# Designing a minibinder for a NIPSNAP domain-containing protein

Our target is a NIPSNAP domain-containing protein from Nitrobacteraceae.

Target sequence: MQQIFIELYNYRPAWAERSEGERTEFARTIAEAVKGLKSAGVDVIAYGMNSPATDCRAPYDFFCVYRVPNAEFQREFERQVAASGWYDYFEQVNVSGDAEDFEAVLLGNARMVLPGSS

Starting binder: EDDDDDDDFIVRFKLLIFLFELRLILFALGSYIKKGKDREVDRLEKEFDRIERTFYSIGSDSSFDKKIEKLKEELDEIFRAYRRSRRRFRRRR

All the structures and binding effects we discuss come from computer prediction rather than laboratory measurement.

## Round 1: D6N

Once D6N is made, the predicted interaction with the target stays about the same, so the starting design remains our reference, the best design so far.

Asp6, in the binder's first helix, forms a salt bridge with the target's Arg18 but also sits near the like-charged Glu22. Neutral asparagine loses the bridge and only grazes Glu22. We may simply be giving up an attraction and a repulsion together.

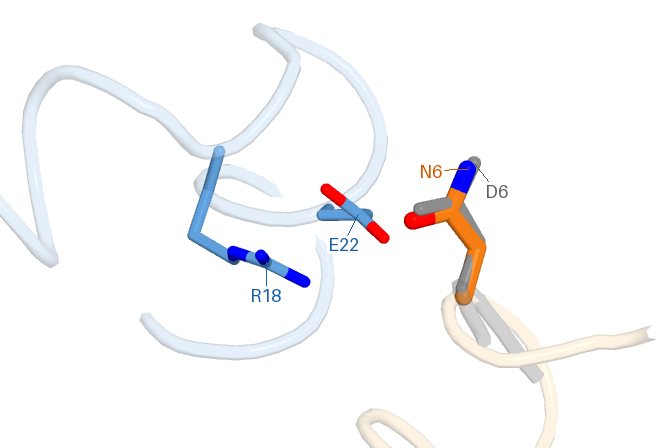
D6N near Arg18 and Glu22, with the old side chain in gray, the new one in orange and target residues in blue. Only one of the repeated predictions is pictured each time, with dashes for its possible hydrogen bonds; only those that persist from model to model count as bonds in the text.

## Round 2: D5Q, L24G, F27A and R83L

Together, D5Q, L24G, F27A and R83L greatly weaken predicted binding, and we keep the reference.

Look at what the first helix gives up. Its Leu24 rests against the target's Leu37, Phe73, Glu76, Phe77 and Gln80, and its Phe27 against Glu72, Phe73 and Glu76. Glycine and alanine remove most of that bulk, and no reliable bound arrangement emerges. The binder's Asp5 has no lasting contact and Arg83 only brushes the target's Ser39, so I suspect the lost packing, though we cannot separate the substitutions.

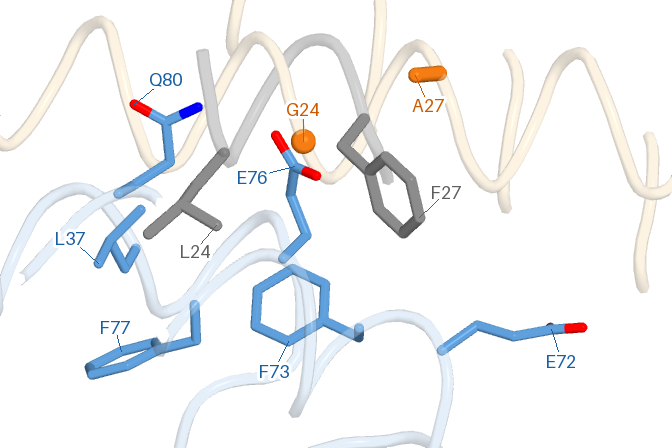
L24G and F27A, overlaid on the earlier pose, with target Leu37, Phe73, Phe77 and their neighbors.

## Round 3: F27I

Following F27I, the binder is predicted to bind far more weakly, and the reference stands.

Here we have position 27 on its own. Isoleucine is still hydrophobic, yet the model can no longer place the binder with confidence. A shorter, branched side chain probably cannot cover the target's Glu72, Phe73 and Glu76 as a flat ring does.

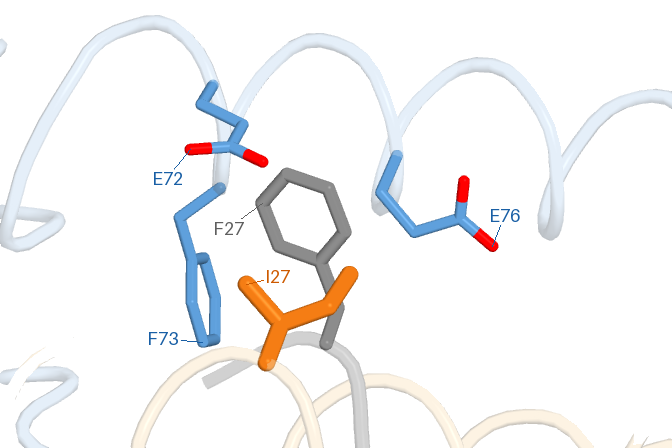
F27I beside target Glu72, Phe73 and Glu76.

## Round 4: F27M and R83H

Relative to the reference, F27M with R83H makes the predicted interaction much weaker, so neither is kept.

Methionine is long and flexible, but it offers no aromatic face to the target's Phe73, and the pose is again uncertain. Histidine replaces a third-helix arginine that hardly reaches the target. It may contribute, but the result fits a preference for the ring at binder position 27.

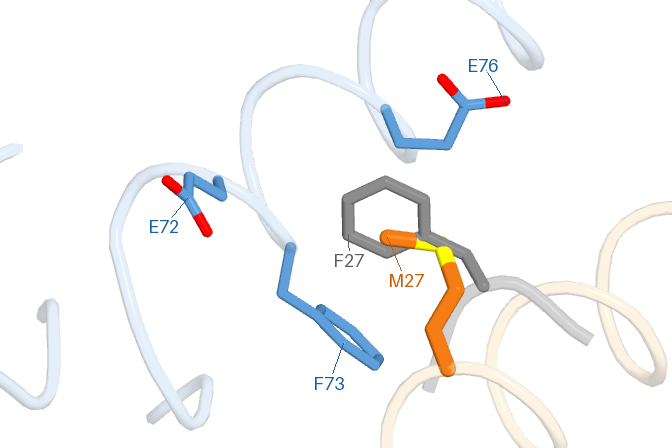
F27M with target Glu72, Phe73 and Glu76.

## Round 5: F13Y, F20I, D76N and F79L

Once F13Y, F20I, D76N and F79L are made, the modelled interaction is undermined, and we stay with the reference.

The binder's Phe13 lies against the target's Phe26 and Tyr89, and its Phe20 against Leu37, Phe77, Gln80 and Val81. In the binder's third helix, Phe79 meets the target's Ser39 and Asp76 skims it. The variant has no dependable pose. Losing the ring at position 20 could leave a hydrophobic patch underfilled, but the other substitutions may share the cost.

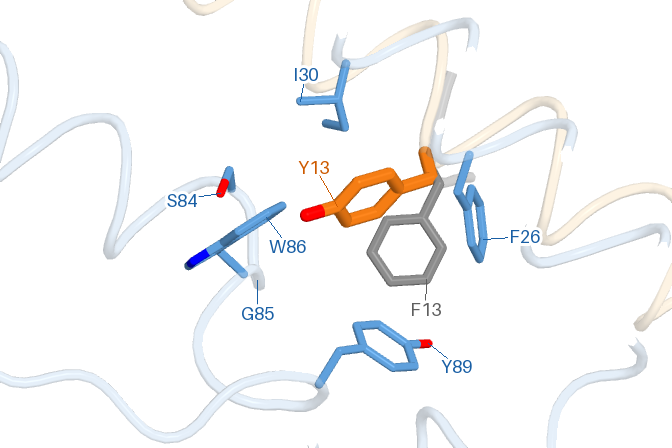
F13Y among target residues including Phe26, Ile30, Trp86 and Tyr89.

## Round 6: F9M, K14R, L24H and D76N

The combination of F9M, K14R, L24H and D76N sharply weakens predicted binding and is discarded.

In the reference, the binder's Phe9 contacts the target's Arg18, Glu22 and Tyr89, and Lys14 pairs with the target's Glu25. Arginine keeps that positive charge, and D76N is peripheral. Methionine, however, removes a ring, and histidine brings polar atoms into the largely hydrophobic site of the binder's Leu24. Those are plausible costs, though the model offers no settled complex to check them against.

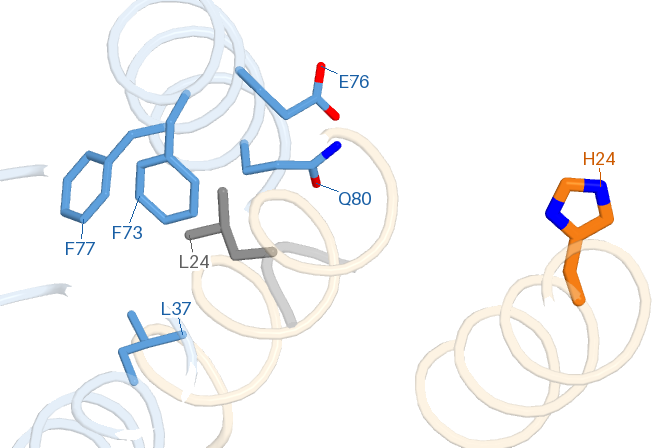
L24H, overlaid on the earlier pose, with target Leu37, Phe73, Glu76, Phe77 and Gln80.

## Round 7: R12H, I17E, E21D and R83M

Following R12H, I17E, E21D and R83M, the binder is expected to bind much more weakly, and the reference holds.

On the binder, Arg12 hydrogen-bonds to the target's Tyr89, Ile17 packs against Thr29 and Ile30, and Glu21 against Ala33, while Arg83 is marginal. The variant cannot be placed reliably. Burying a carboxylate where isoleucine sat would be expensive, and shortening residues 12 and 21 could add to the loss.

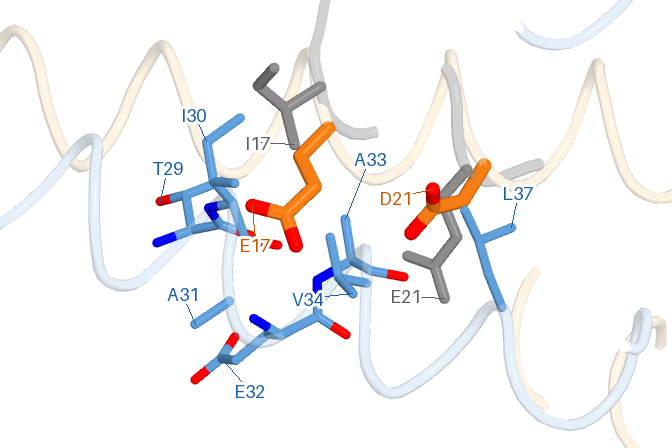
I17E and E21D, overlaid on the earlier pose, near target Thr29, Ile30, Ala33 and Leu37.

## Round 8: F79K

Relative to the reference, F79K makes the predicted interaction neither clearly stronger nor weaker, so we retain phenylalanine.

Lysine gives up this third-helix position's contact with the target's Ser39. Elsewhere, the binder's Phe13 reaches the target's Trp86, and its Glu21 and Arg43 hydrogen-bond to the backbone of Gly36 and Ser39, respectively. Its Leu24 and Ala28 lose some packing. These shifts may balance, and the ring at position 79 looks dispensable.

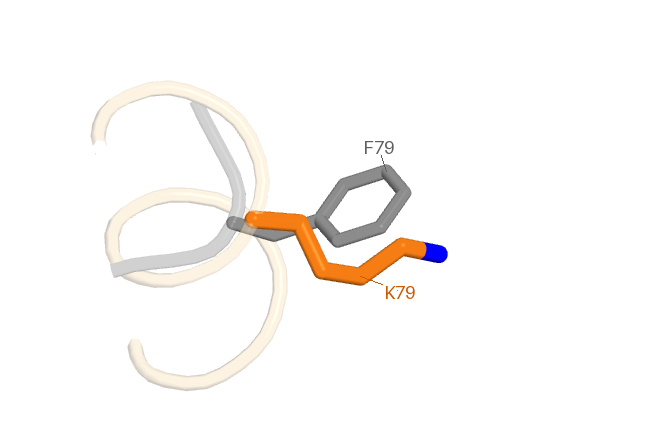
F79K, with the old binder overlaid on the new pose and no target residue close enough to draw.

## Round 9: L24N

Once L24N is made, the predicted interaction is severely undermined, and the reference is unchanged.

Now we isolate binder position 24. Asparagine is close to leucine in size, but its amide wants hydrogen bonds, which the side chains of the target's Leu37, Phe73 and Phe77 cannot readily supply. No convincing pose survives. As with glycine and histidine, the likely problem is lost hydrophobic packing.

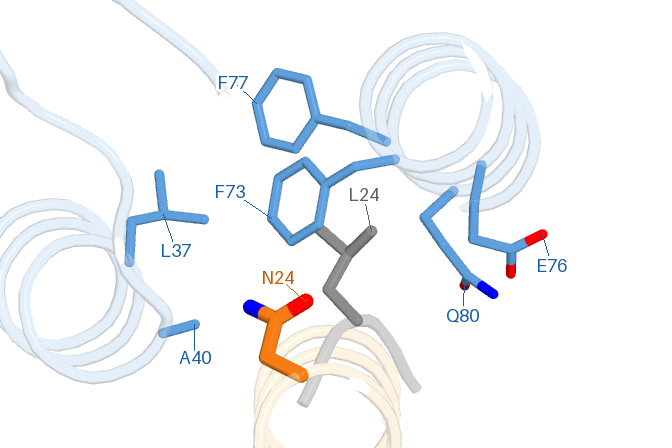
L24N facing target Leu37, Phe73, Phe77 and nearby residues.

## Round 10: F9Q and K14D

F9Q together with K14D greatly weakens modelled binding, so we drop both.

Glutamine removes the binder's ring beside the target's Arg18, Glu22 and Tyr89. Aspartate reverses the charge that paired with the target's Glu25, potentially turning attraction into repulsion. Either could explain why the binder no longer finds a clear position.

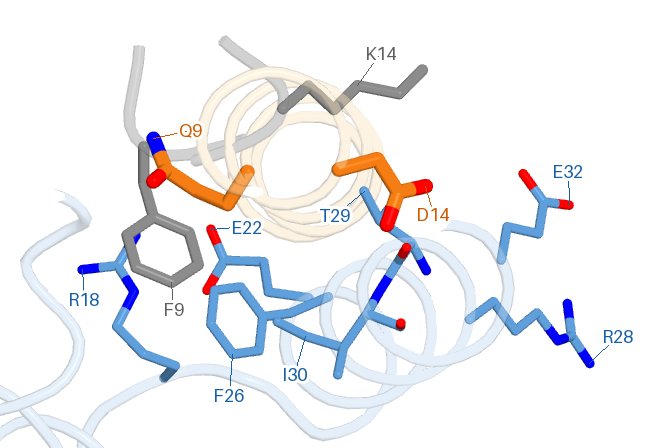
F9Q and K14D, overlaid on the earlier pose, with target residues including Arg18, Glu22, Phe26 and Thr29.

## Round 11: F9Q, F20Y, D76G and F79L

Following F9Q, F20Y, D76G and F79L, predicted binding is far weaker, and we keep the reference.

The binder again loses its ring at position 9. Tyrosine at 20 adds a hydroxyl near the target's hydrophobic Leu37, Phe77 and Val81. Glycine may loosen the binder's third helix, where leucine also replaces the ring touching the target's Ser39. With no trustworthy pose, we cannot divide the cost.

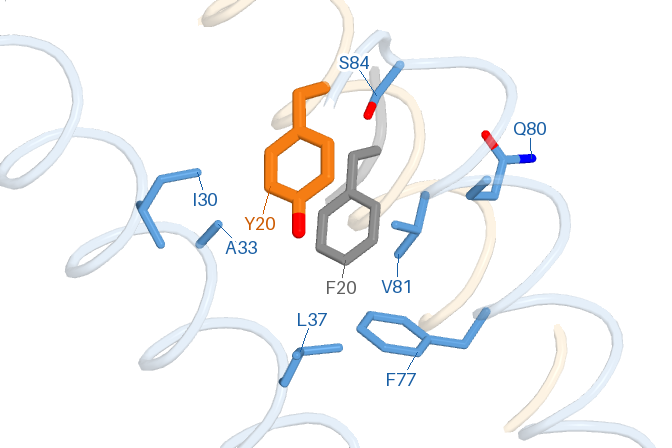
F20Y amid target Leu37, Phe77, Gln80, Val81 and their neighbors.

## Round 12: F9Y

Relative to the reference, F9Y makes the predicted interaction weaker, and it is set aside.

We have added only a hydroxyl to the binder's ring beside the target's Arg18, Glu22 and Tyr89, yet the pose becomes uncertain. The contacts do not tell us why. Aromatic character alone is evidently not enough here.

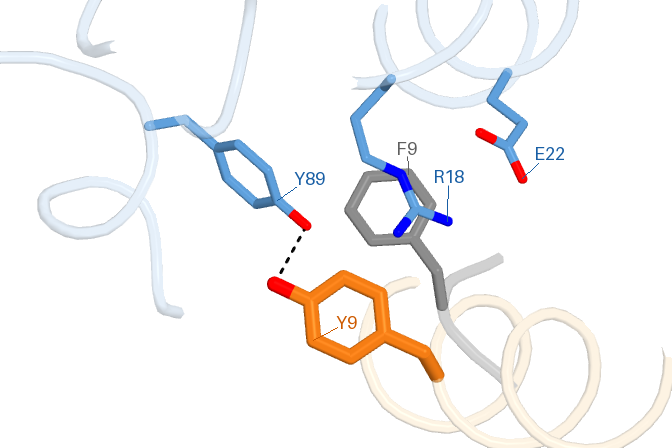
F9Y beside target Arg18, Glu22 and Tyr89.

## Round 13: F9S and R12H

Once F9S and R12H are made, the computed interaction is badly undermined, and the reference stays.

Both binder positions touch the target's Tyr89, one through packing and the other through a hydrogen bond. Serine is too small to replace the ring, and histidine has less reach than arginine. Disturbing both may be why no well-defined complex appears.

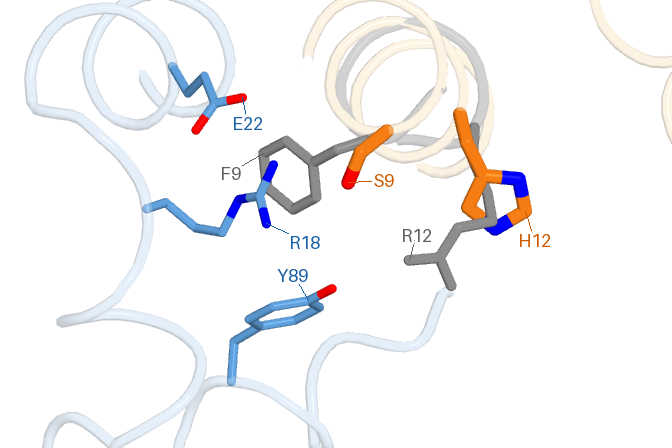
F9S and R12H, overlaid on the earlier pose, with target Arg18, Glu22 and Tyr89.

## Round 14: D5W

D5W greatly weakens predicted binding and is not carried forward.

The binder's Asp5 has no persistent target contact, so existing contacts do not explain the loss of a reliable pose. Aspartate often stabilizes the start of a helix, and bulky tryptophan might disturb that region, but this is conjecture.

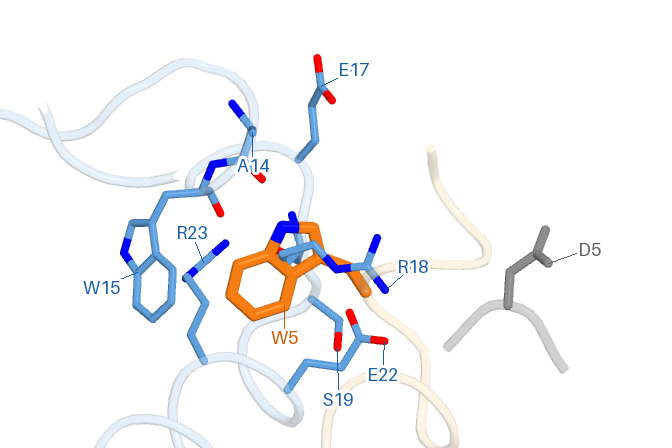
D5W, overlaid on the earlier pose, with target residues including Trp15, Arg18 and Glu22.

## Round 15: I25L

Following I25L, the binder is predicted to bind more strongly, and this becomes our reference.

Ile25, in the binder's first helix, only skims the target's Gly36, Leu37, Ser39 and Ala40. Leucine packs against Leu37, while the binder's Arg86 takes over from Phe79 at the target's Ser39. Moving the branch one carbon outward probably improves the fit, and leucine also favors helices.

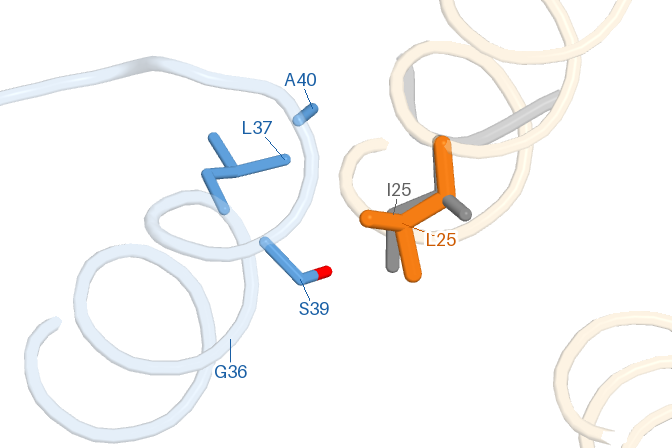
I25L near target Gly36, Leu37, Ser39 and Ala40.

## Round 16: E21L

Relative to the new reference, E21L makes the predicted interaction stronger, and we carry it forward with I25L.

The binder's Glu21 lay against the target's Ala33. Leucine settles against Gly36 and Leu37, a nonpolar surface that likely suits it better than a charge. The binder's Tyr32 now hydrogen-bonds to the target's Ser39 backbone, and its second helix joins in, with Leu44 on Ser39 and Glu47 on Gly36. Its Leu25, Ala28 and Arg86 lose contacts, so the gain may reflect a wider reseating.

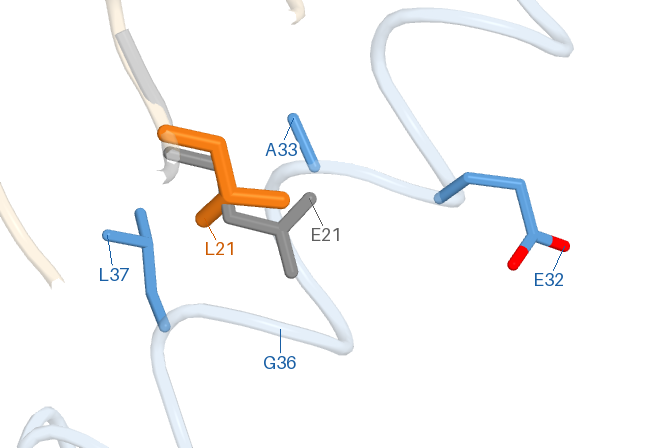
E21L with target Glu32, Ala33, Gly36 and Leu37.

## Round 17: D6E and F13S

Once D6E and F13S are made, the modelled interaction is strengthened, and both enter the reference.

The binder's Glu6 adds packing against the target's Glu22, although the like charges remain close. Serine at 13 keeps contact with the target's Phe26 but gives up Ile30 and Tyr89, while the binder's Ile17 now reaches Phe26. A smaller residue may let the helix settle differently, but neither substitution is tested alone.

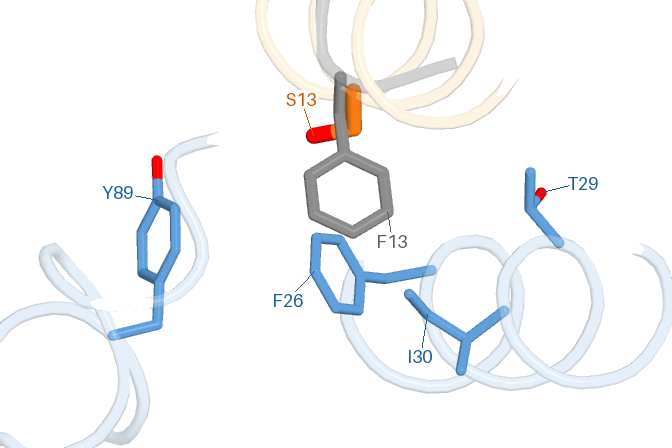
F13S beside target Phe26, Thr29, Ile30 and Tyr89.

## Round 18: E1N, F9W, S31Q and F64V

Together, E1N, F9W, S31Q and F64V strengthen predicted binding, and we keep them all.

The binder's Trp9 preserves packing against the target's Arg18, Glu22, Phe26 and Tyr89 and adds a hydrogen bond to Tyr89. Its Gln31, longer than the serine that made no lasting contact, hydrogen-bonds to the target's Asn70 and Glu72. Binder positions 1 and 64 stay out of the interface. Meanwhile, its Ile10 gains the target's Phe26 and its Leu16 leaves Ser84. The new hydrogen bonds are an attractive explanation, but the credit belongs to the group.

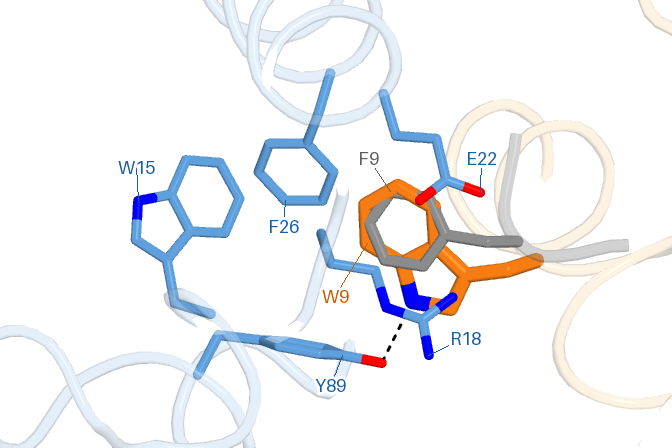
F9W among target Trp15, Arg18, Glu22, Phe26 and Tyr89.

## What this target asks of a binder

Our best design carries E1N, D6E, F9W, F13S, E21L, I25L, S31Q and F64V. It has a confidently modelled interface and is predicted to bind far better than the start.

Final binder: NDDDDEDDWIVRSKLLIFLFLLRLLLFALGQYIKKGKDREVDRLEKEFDRIERTFYSIGSDSSVDKKIEKLKEELDEIFRAYRRSRRRFRRRR

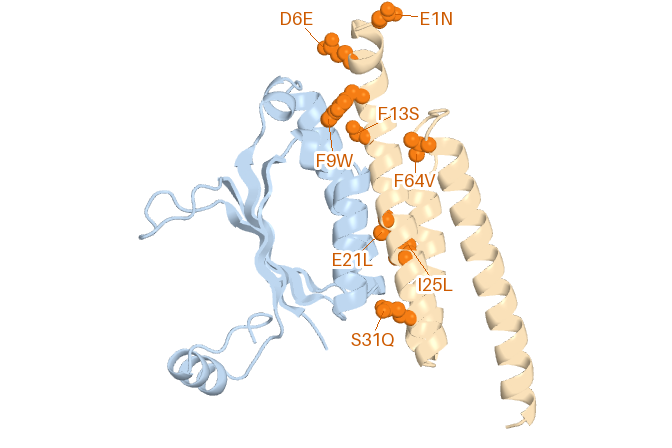
The final complex, with the target in pale blue, the binder in pale orange and side chains that differ from the start as orange spheres.

The predictions favor a hydrophobic stripe along the binder's first helix: Ile17 against the target's Phe26, Thr29 and Ile30, then Phe20, Leu21 and Leu24 around Leu37, and Phe27 against Phe73. Single substitutions give the clearest support for leucine at 21, 24 and 25 and phenylalanine at 27, although Leu25 does not keep its direct contact.

At binder position 9, the model favors phenylalanine or, in combination, tryptophan, while small serine is accommodated at 13. Polar residues line the edges, with Lys14 pairing with the target's Glu25, Gln31 reaching Asn70 and Glu72, and Tyr32 bonding to the backbone from Ser39 to Gly41. The binder's second helix adds packing from Leu44, Glu47, Thr54 and Phe55.

The predictions argue against a polar residue at binder position 24, losing the ring at 27, tyrosine at 9 and tryptophan at 5. Combined substitutions also caution, less firmly, against acidic residues at 14 and 17, against replacing Phe20 and against small or flexible side chains at 9.